# A nanobody interface with ribonuclease VapC

The target is the archaeal ribonuclease VapC: MVERKYIDVNVFVYWLVRHPEYGERSREWIRRIENGSRGEYITSALTLHELAVVLSGLAAATLKDPELIWAIVNAVTALPGLEIVPLEKSDHLKAVKLMKEYRLDYEDSLHLAVMLRMRVEKIVSNDTDFDRTPLKRIF

The starting nanobody, numbered sequentially along its chain: DVQLQESGGGLVQAGGSLRLSCAASGSSFGFFLMGWWRQAPGKEREFVARIITARVTQLADSVKGRFTISIDSAENTLALQMNRLKPEDTAVYYCFAASTGRYWGQGTQVTVSS

The predicted pose of the binder on its target:
Amino acid sequence: MVERKYIDVNVFVYWLVRHPEYGERSREWIRRIENGSRGEYITSALTLHELAVVLSGLAAATLKDPELIWAIVNAVTALPGLEIVPLEKSDHLKAVKLMKEYRLDYEDSLHLAVMLRMRVEKIVSNDTDFDRTPLKRIF
Amino acid sequence: DVQLQESGGGLVQAGGSLRLSCAASGSSFGFFLMGWWRQAPGKEREFVARIITARVTQLADSVKGRFTISIDSAENTLALQMNRLKPEDTAVYYCFAASTGRYWGQGTQVTVSS
């Protein structure tokens, strides 16, 4: 059985902005997702929101621009090997405990809460803050 | 450092056409987004057209069917083909690009006479 991997927002950001240092590595992860079986790669609804915030700011736009938001969201939701899971009330409540336990911010703690609920132990991320958690971080 | 240089502006009669170009220098990796905004006298700068990830094109409603945006295969030259121009298209047209930063050109004047 292939162990599932959770994809952090920075992978999608680096891919889409064509980051000079991390863009190619992130593109290789996207190719794996495109070729993967459904469910091998997951992320959460939080990731879509975070991506929209980051890229709309770079685009000299706001979250009131539905055509831009569609383009950003569609780039990720169209990836065939990627499952996008909802946020649940329990994730938000758990995240508050995880903030204290692992000294994480709220968004990182929400990602961790989703991963614990989904029983996913590997995260694809350039964010070293996840090294303080039980997760295995790869990039 | 990234620099954007517009060209192709000028005076044209209503119903005519112009082609704007924007040459980008200082980036070897391309851009998340390139596009055109415009500013008419006494108005705020407004979106005209953009290309996202060199693939997805979007146009403001006021120019759909009349304007076409494109980018060359090297992703260094953005073009705006403007057909069936109207006096209300009169504005300074600005090239814009975004990657890890945001970059604006100096603008090129387009004037459409009746």
């Amino acid at each position: 059985m292939v162990e599932r991997k959770y994809i952090d927002v920075n992978v999608f950001v680096y891919w889409l902005v064509r980051h000079p240092e991390y863009g190619e590595r992130s593109r290789e992860w996207i190719r794996r997702i495109e070729n993967g079986s459904r469910g091998e790669y997951i992320t959460s609804a939080l990731t879509l929101h975070e991506l929209a915030v980051v890229l709309s700011g770079l685009a000299a736009a706001t979250l009131k621009d539905p055509e831009l938001i569609w383009a950003i969201v569609n780039a990720v939701t169209a990836l065939p090997g990627l499952e996008i899971v909802p946020l649940e009330k329990s994730d938000h409540l758990k995240a508050v405990k995880l903030m204290k336990e692992y000294r994480l911010d709220y968004e990182d703690s929400l990602h961790l809460a989703v991963m614990l609920r989904m029983r996913v132990e590997k995260i694809v991320s350039n964010d070293t803050d996840f090294d303080r958690t039980p997760l295995k971080r790869i990039f | 450092d990234v620099q954007l240089q517009e060209s192709g502006g000028g005076l044209v009669q209503a119903g005519g056409s112009l082609r704007l170009s924007c040459a980008a220098s200082g980036s070897s990796f391309g851009f998340f987004l390139m596009g055109w905004w415009r500013q008419a006298p006494g108005k705020e700068r407004e979106f005209v057209a953009r290309i996202i990830t060199a693939r997805v094109t979007q146009l403001a409603d006021s120019v759909k069917g009349r304007f076409t945006i494109s980018i060359d295969s090297a992703e260094n030259t953005l073009a705006l083909q403007m057909n069936r121009l109207k006096p209300e298209d009169t504005a300074v047209y600005y090239c814009f690009a975004a990657s890890t930063g945001r970059y604006w050109g100096q603008g090129t004047q387009v004037t459409v006479s009746s």

All structures and outcomes here are model predictions rather than experimental results.

## The nonpolar contacts of CDR1 and CDR3

Round 1 makes F32Y/F96W, and the result is a large predicted loss. In the parent sequence, F32 of CDR1 rests against target L16, V17, L55 and I72, while F96 of CDR3 covers target A59 and A60. A hydroxyl or a larger ring may fit these nonpolar surfaces poorly, but the variant has no reliable pose to show which matters.

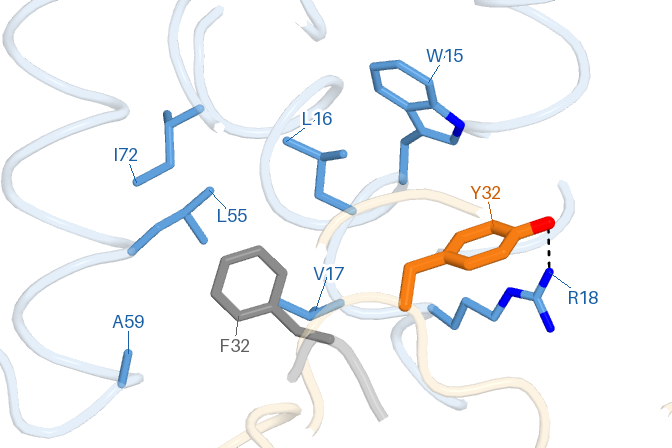
F32Y near target L16, V17, L55 and I72, with the old side chain gray, the new one orange and target residues blue. Each close-up shows one of several predicted models, with close polar atoms joined by dashes; the text goes by what most predictions agree on, which may be fewer bonds.

In round 2, F29Y/R102F is strongly disfavored by the calculation. F29 of CDR1 originally lies against target P20, and R102 of CDR3 against target L58 and A60. The variant cannot be placed confidently, so the cause stays open.

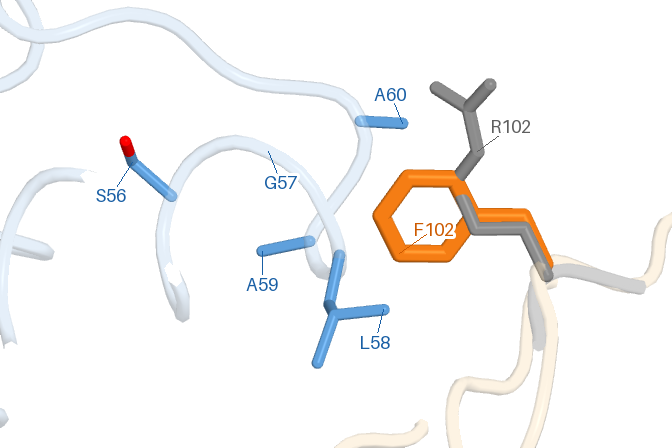
R102F, overlaid on the parent's pose, near target G57, L58, A59 and A60.

Round 3 tries L33R alone in CDR1, for a large predicted loss. L33 packs against target A59, and with arginine no dependable pose emerges. A long, charged side chain probably suits this small nonpolar contact badly.

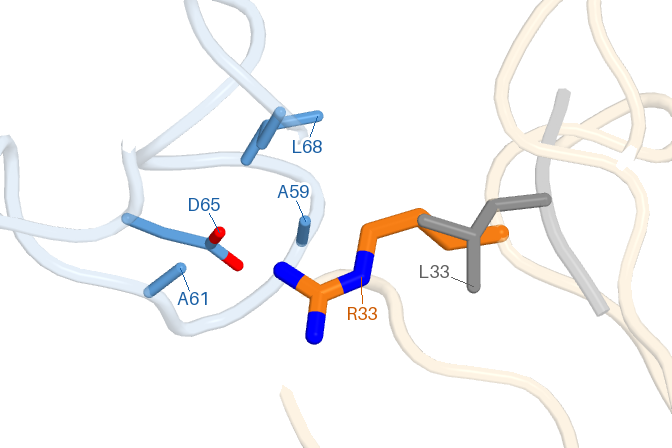
L33R near target A59, A61, D65 and L68.

Round 4, A98I in CDR3, gives a predicted gain. Alanine only grazes target L58 and A59, whereas isoleucine packs against both, plausibly burying more nonpolar surface. Binder F32 also reaches target L68, though F29 leaves target P20 and F96 leaves target A59. A98I enters the parent sequence.

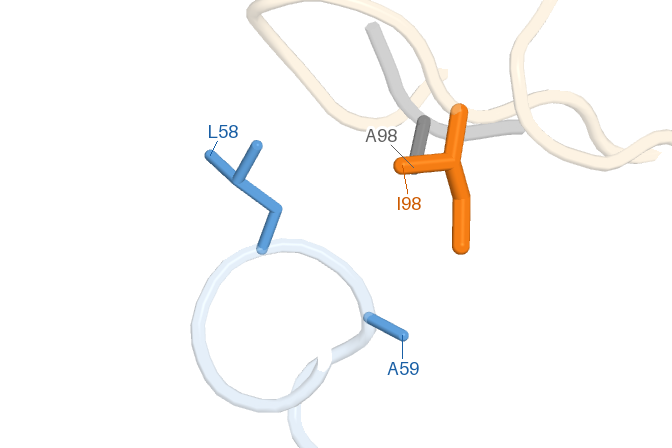
A98I beside target L58 and A59.

The calculation strongly disfavors F32L/S99D in round 5. F32 had been touching target L16, V17, L55, L68 and I72, with S99 of CDR3 just brushing target V17 and L58. Either losing the ring or placing a charge near nonpolar residues could be responsible; the pose is too uncertain to say.

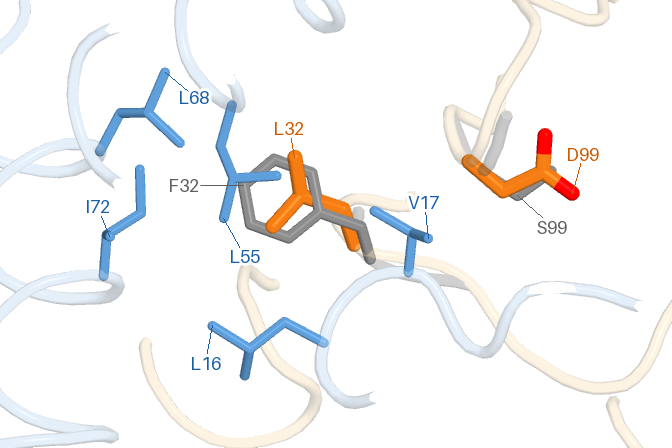
F32L/S99D, with target L16, V17, L55, L68 and I72.

## CDR1 and CDR2 around target R18 and E67

Round 6 brings F29S/Q58N, a predicted gain. F29 was barely in contact with target R18, but serine forms hydrogen bonds with it that involve the backbones of both partners. In CDR2, N58 keeps glutamine's packing against target E67 and adds a hydrogen bond. Either short polar residue may be helping, despite F32 losing target V17. Both are carried forward.

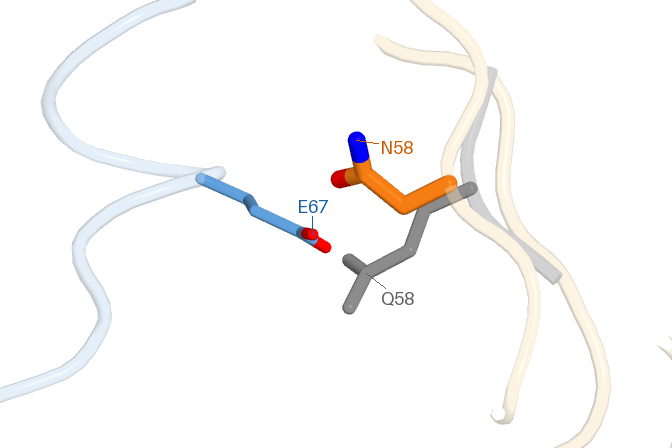
Q58N beside target E67.

With S28T/T53W, round 7 yields a large predicted loss. Position 28 in CDR1 has no steady target contact before or after. In CDR2, T53 only skims target L16 and R18, while tryptophan bonds to the L16 backbone and packs against target L16, A71, I72 and A75. However, S29 loses a hydrogen bond to target R18, and F32 gives up target L68 and I72 while regaining V17. Those shifts may outweigh the new contacts, but neither mutation can be blamed individually.

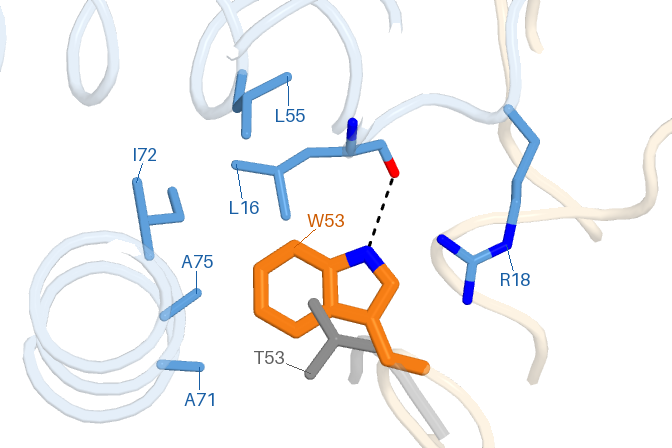
T53W among target L16, R18, L55, A71, I72 and A75.

## CDR3 along target L58, and its neighboring loops

Round 8 combines I98A/R102Q and is favored by the calculation. The restored alanine packs against target L58 but not A59. R102 had bonded to the target L58 backbone and touched A60; glutamine bonds to the backbones of both G57 and L58 and packs on L58. Its amide may suit that exposed backbone, and binder L33 and F32 recover target A59 and V17, respectively. The parent sequence takes both mutations, so isoleucine at 98 is dispensable in this combination.

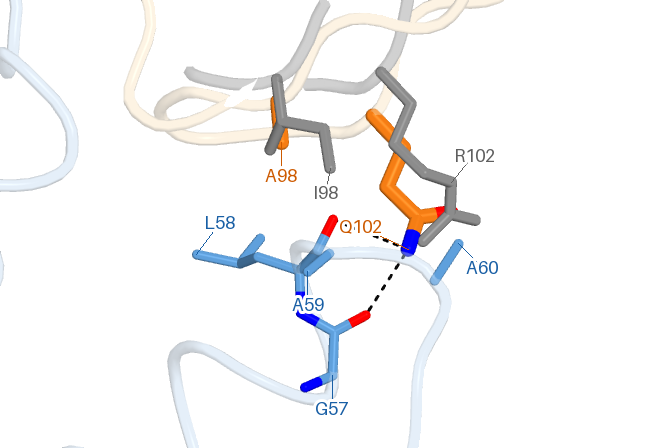
R102Q and I98A beside target G57, L58, A59 and A60.

F31E/G101S, in round 9, comes out as a predicted loss. F31 of CDR1 lightly touches target R18, and glutamate makes no lasting contact despite its complementary charge. Position 101 in CDR3 stays marginal to target L58. The salt bridge between binder framework E75 and target R18 disappears, which may explain the decline.

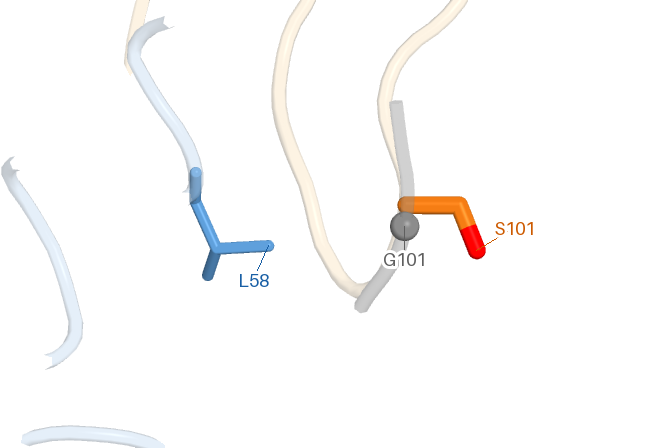
G101S near target L58.

Round 10 introduces V56I/G101R, and the calculation favors it. In CDR2, valine touches target W70 and A71, isoleucine only A71. R101 scarcely meets target L58, just like the glycine. The contacts do not explain this gain, but both mutations are kept.

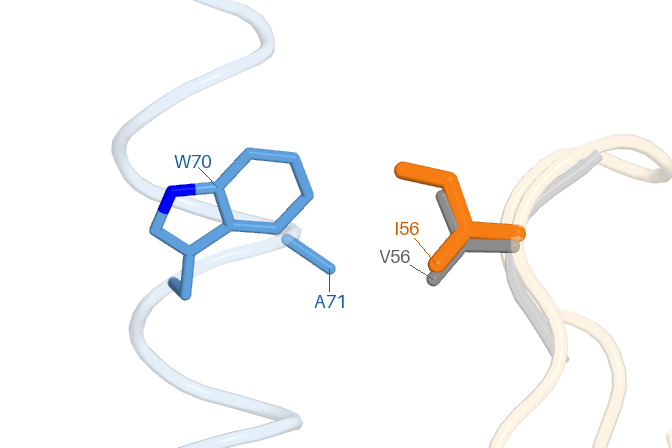
V56I beside target W70 and A71.

## CDR2 and CDR3 around target L16 to P20

Round 11 tests A54D in CDR2, with essentially no predicted change. Aspartate turns a glancing contact with target R18 into a salt bridge, and framework W37 meets target A60. Perhaps the cost of stripping water from the charges offsets their attraction. The parent sequence keeps alanine.

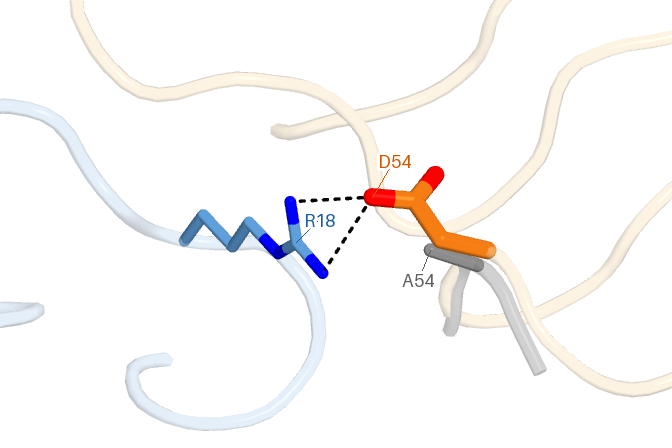
A54D beside target R18.

In round 12, T53W/S99L produces a predicted gain. Where threonine hardly reached target L16, tryptophan bonds to its backbone and packs against target L16, A71 and A75. Position 99 trades faint contacts with target V17 and L58 for leucine packing on P20. Binder F31 gains a backbone hydrogen bond to target R18, F32 trades target L16 and I72 for A59, and I52 leaves target L68. Both mutations are adopted. T53W has a different partner and parent than in round 7, suggesting that its value depends on context.

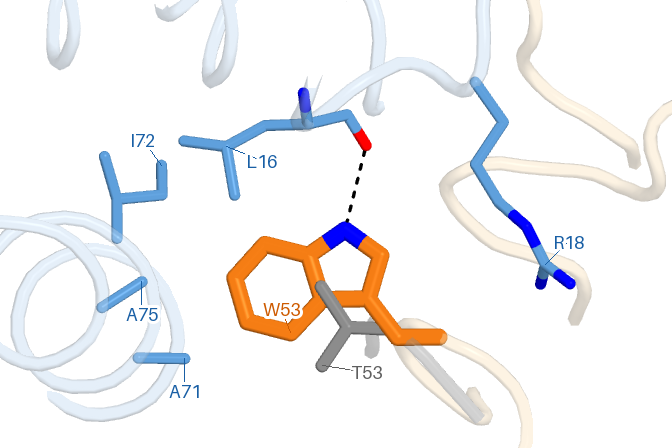
T53W among target L16, R18, A71, I72 and A75.

Round 13, R50A/A98L, is heavily disfavored by the calculation. R50 of CDR2 forms a salt bridge with target D65 and lies against target L68; alanine is too short and uncharged to stand in. Position 98 has tolerated isoleucine, so losing R50 is a plausible cause, but without a trustworthy pose the leucine remains suspect too.

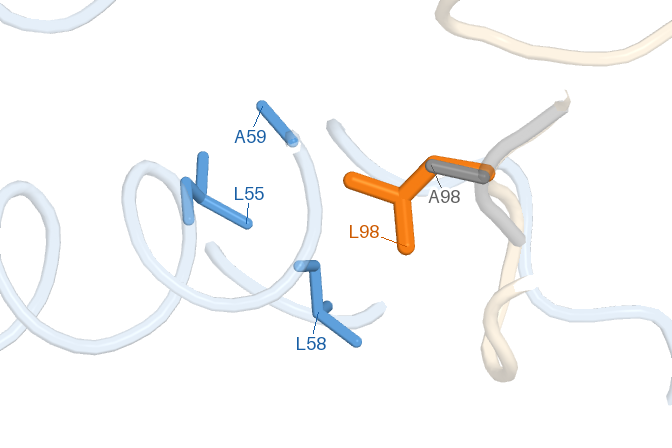
A98L, overlaid on the parent's pose, near target L55, L58 and A59.

A predicted loss follows A98Y/T100Q in round 14. Tyrosine packs against target V17 and L58, where alanine made little contact, and position 100 in CDR3 moves from target H19 to P20. Binder L99 loses P20, and S29 loses its bond to the target R18 backbone. The larger residues seem to displace existing contacts.

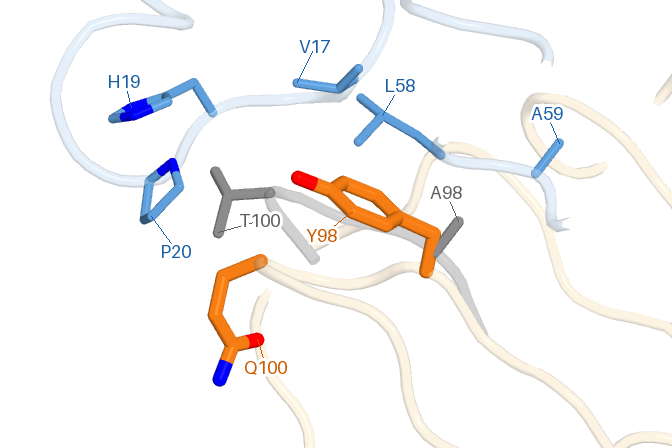
T100Q and A98Y near target V17, H19, P20, L58 and A59.

Round 15 makes W53N alone, a large predicted loss. Asparagine offers a backbone hydrogen bond to target R18 but gives up tryptophan's bond to target L16 and its packing on L16, A71 and A75. F31's bond to target R18 also goes. This single mutation supports the value of a large ring here in the current parent sequence.

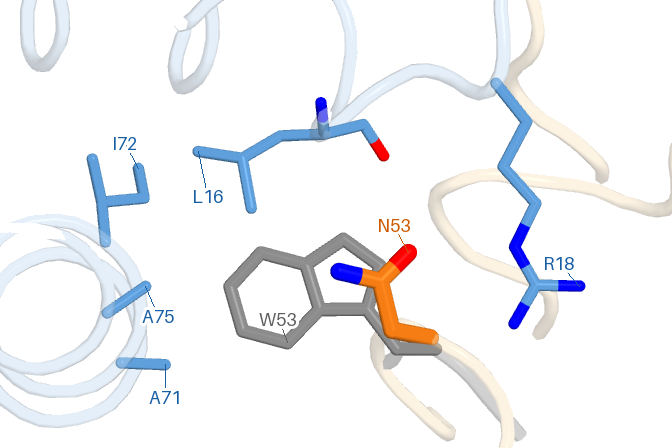
W53N near target L16, R18, A71, I72 and A75.

Round 16 pairs S29I/W53N, which the calculation strongly disfavors. Isoleucine loses serine's bond to the target R18 backbone and finds no steady contact, while N53 only grazes target L16 and R18. Binder F31 and E75 also lose their links to R18. Because W53N alone already costs so much, the share due to S29I is unclear.

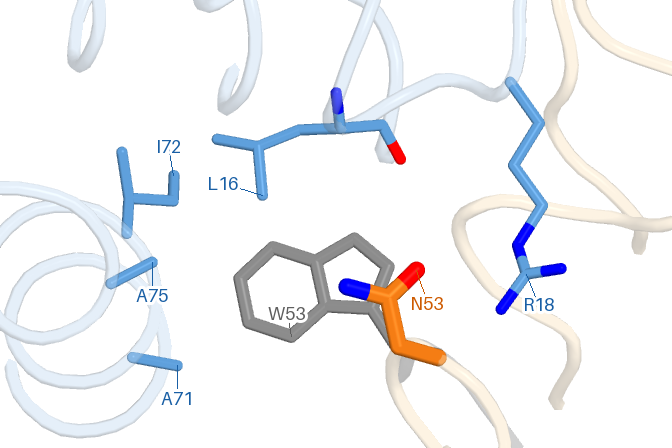
W53N, from the S29I/W53N variant, near target L16, R18, A71, I72 and A75.

## The interface as a whole

The best design comes from round 12 and carries F29S/T53W/V56I/Q58N/S99L/G101R/R102Q. It is a large predicted gain over the start, with a confidently modelled interface.

Its sequence is: DVQLQESGGGLVQAGGSLRLSCAASGSSSGFFLMGWWRQAPGKEREFVARIIWARITNLADSVKGRFTISIDSAENTLALQMNRLKPEDTAVYYCFAALTRQYWGQGTQVTVSS

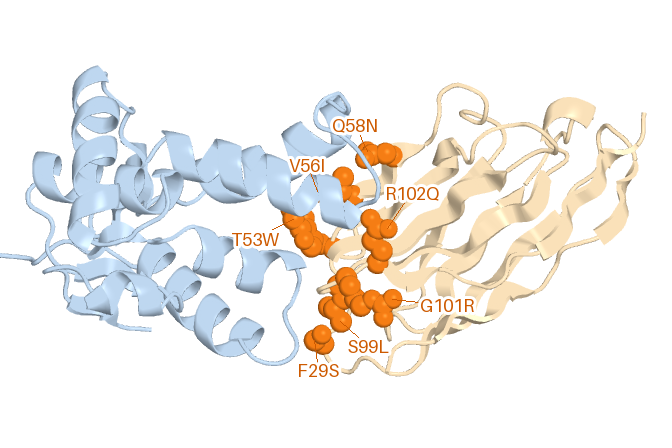
The final complex, with the target pale blue, the binder pale orange and side chains that differ from the start as orange spheres.

The predictions favor nonpolar coverage of the target's helices and the adjoining A60. Binder F32 covers target V17, L55 and A59, with L33, F96 and framework W37 and W104 around A59 and A60. W53 covers target L16, A71 and A75 in this setting, and L99 meets target P20.

Around that core, the favored designs use polar groups. Binder S29 and F31 hydrogen-bond to target R18, and the Q102 amide lies by the target G57 backbone. Salt bridges join binder R50 to target D65, K64 to target E67, and E75 to target R18.

The calculations argue most directly against a charged arginine at binder position 33 and against shrinking W53 to asparagine. Replacing F32 or R50 also looks risky, though both were changed only in pairs. Added bulk or an extra salt bridge is no guarantee of a predicted gain, especially if the existing bonds to target R18 are lost along the way.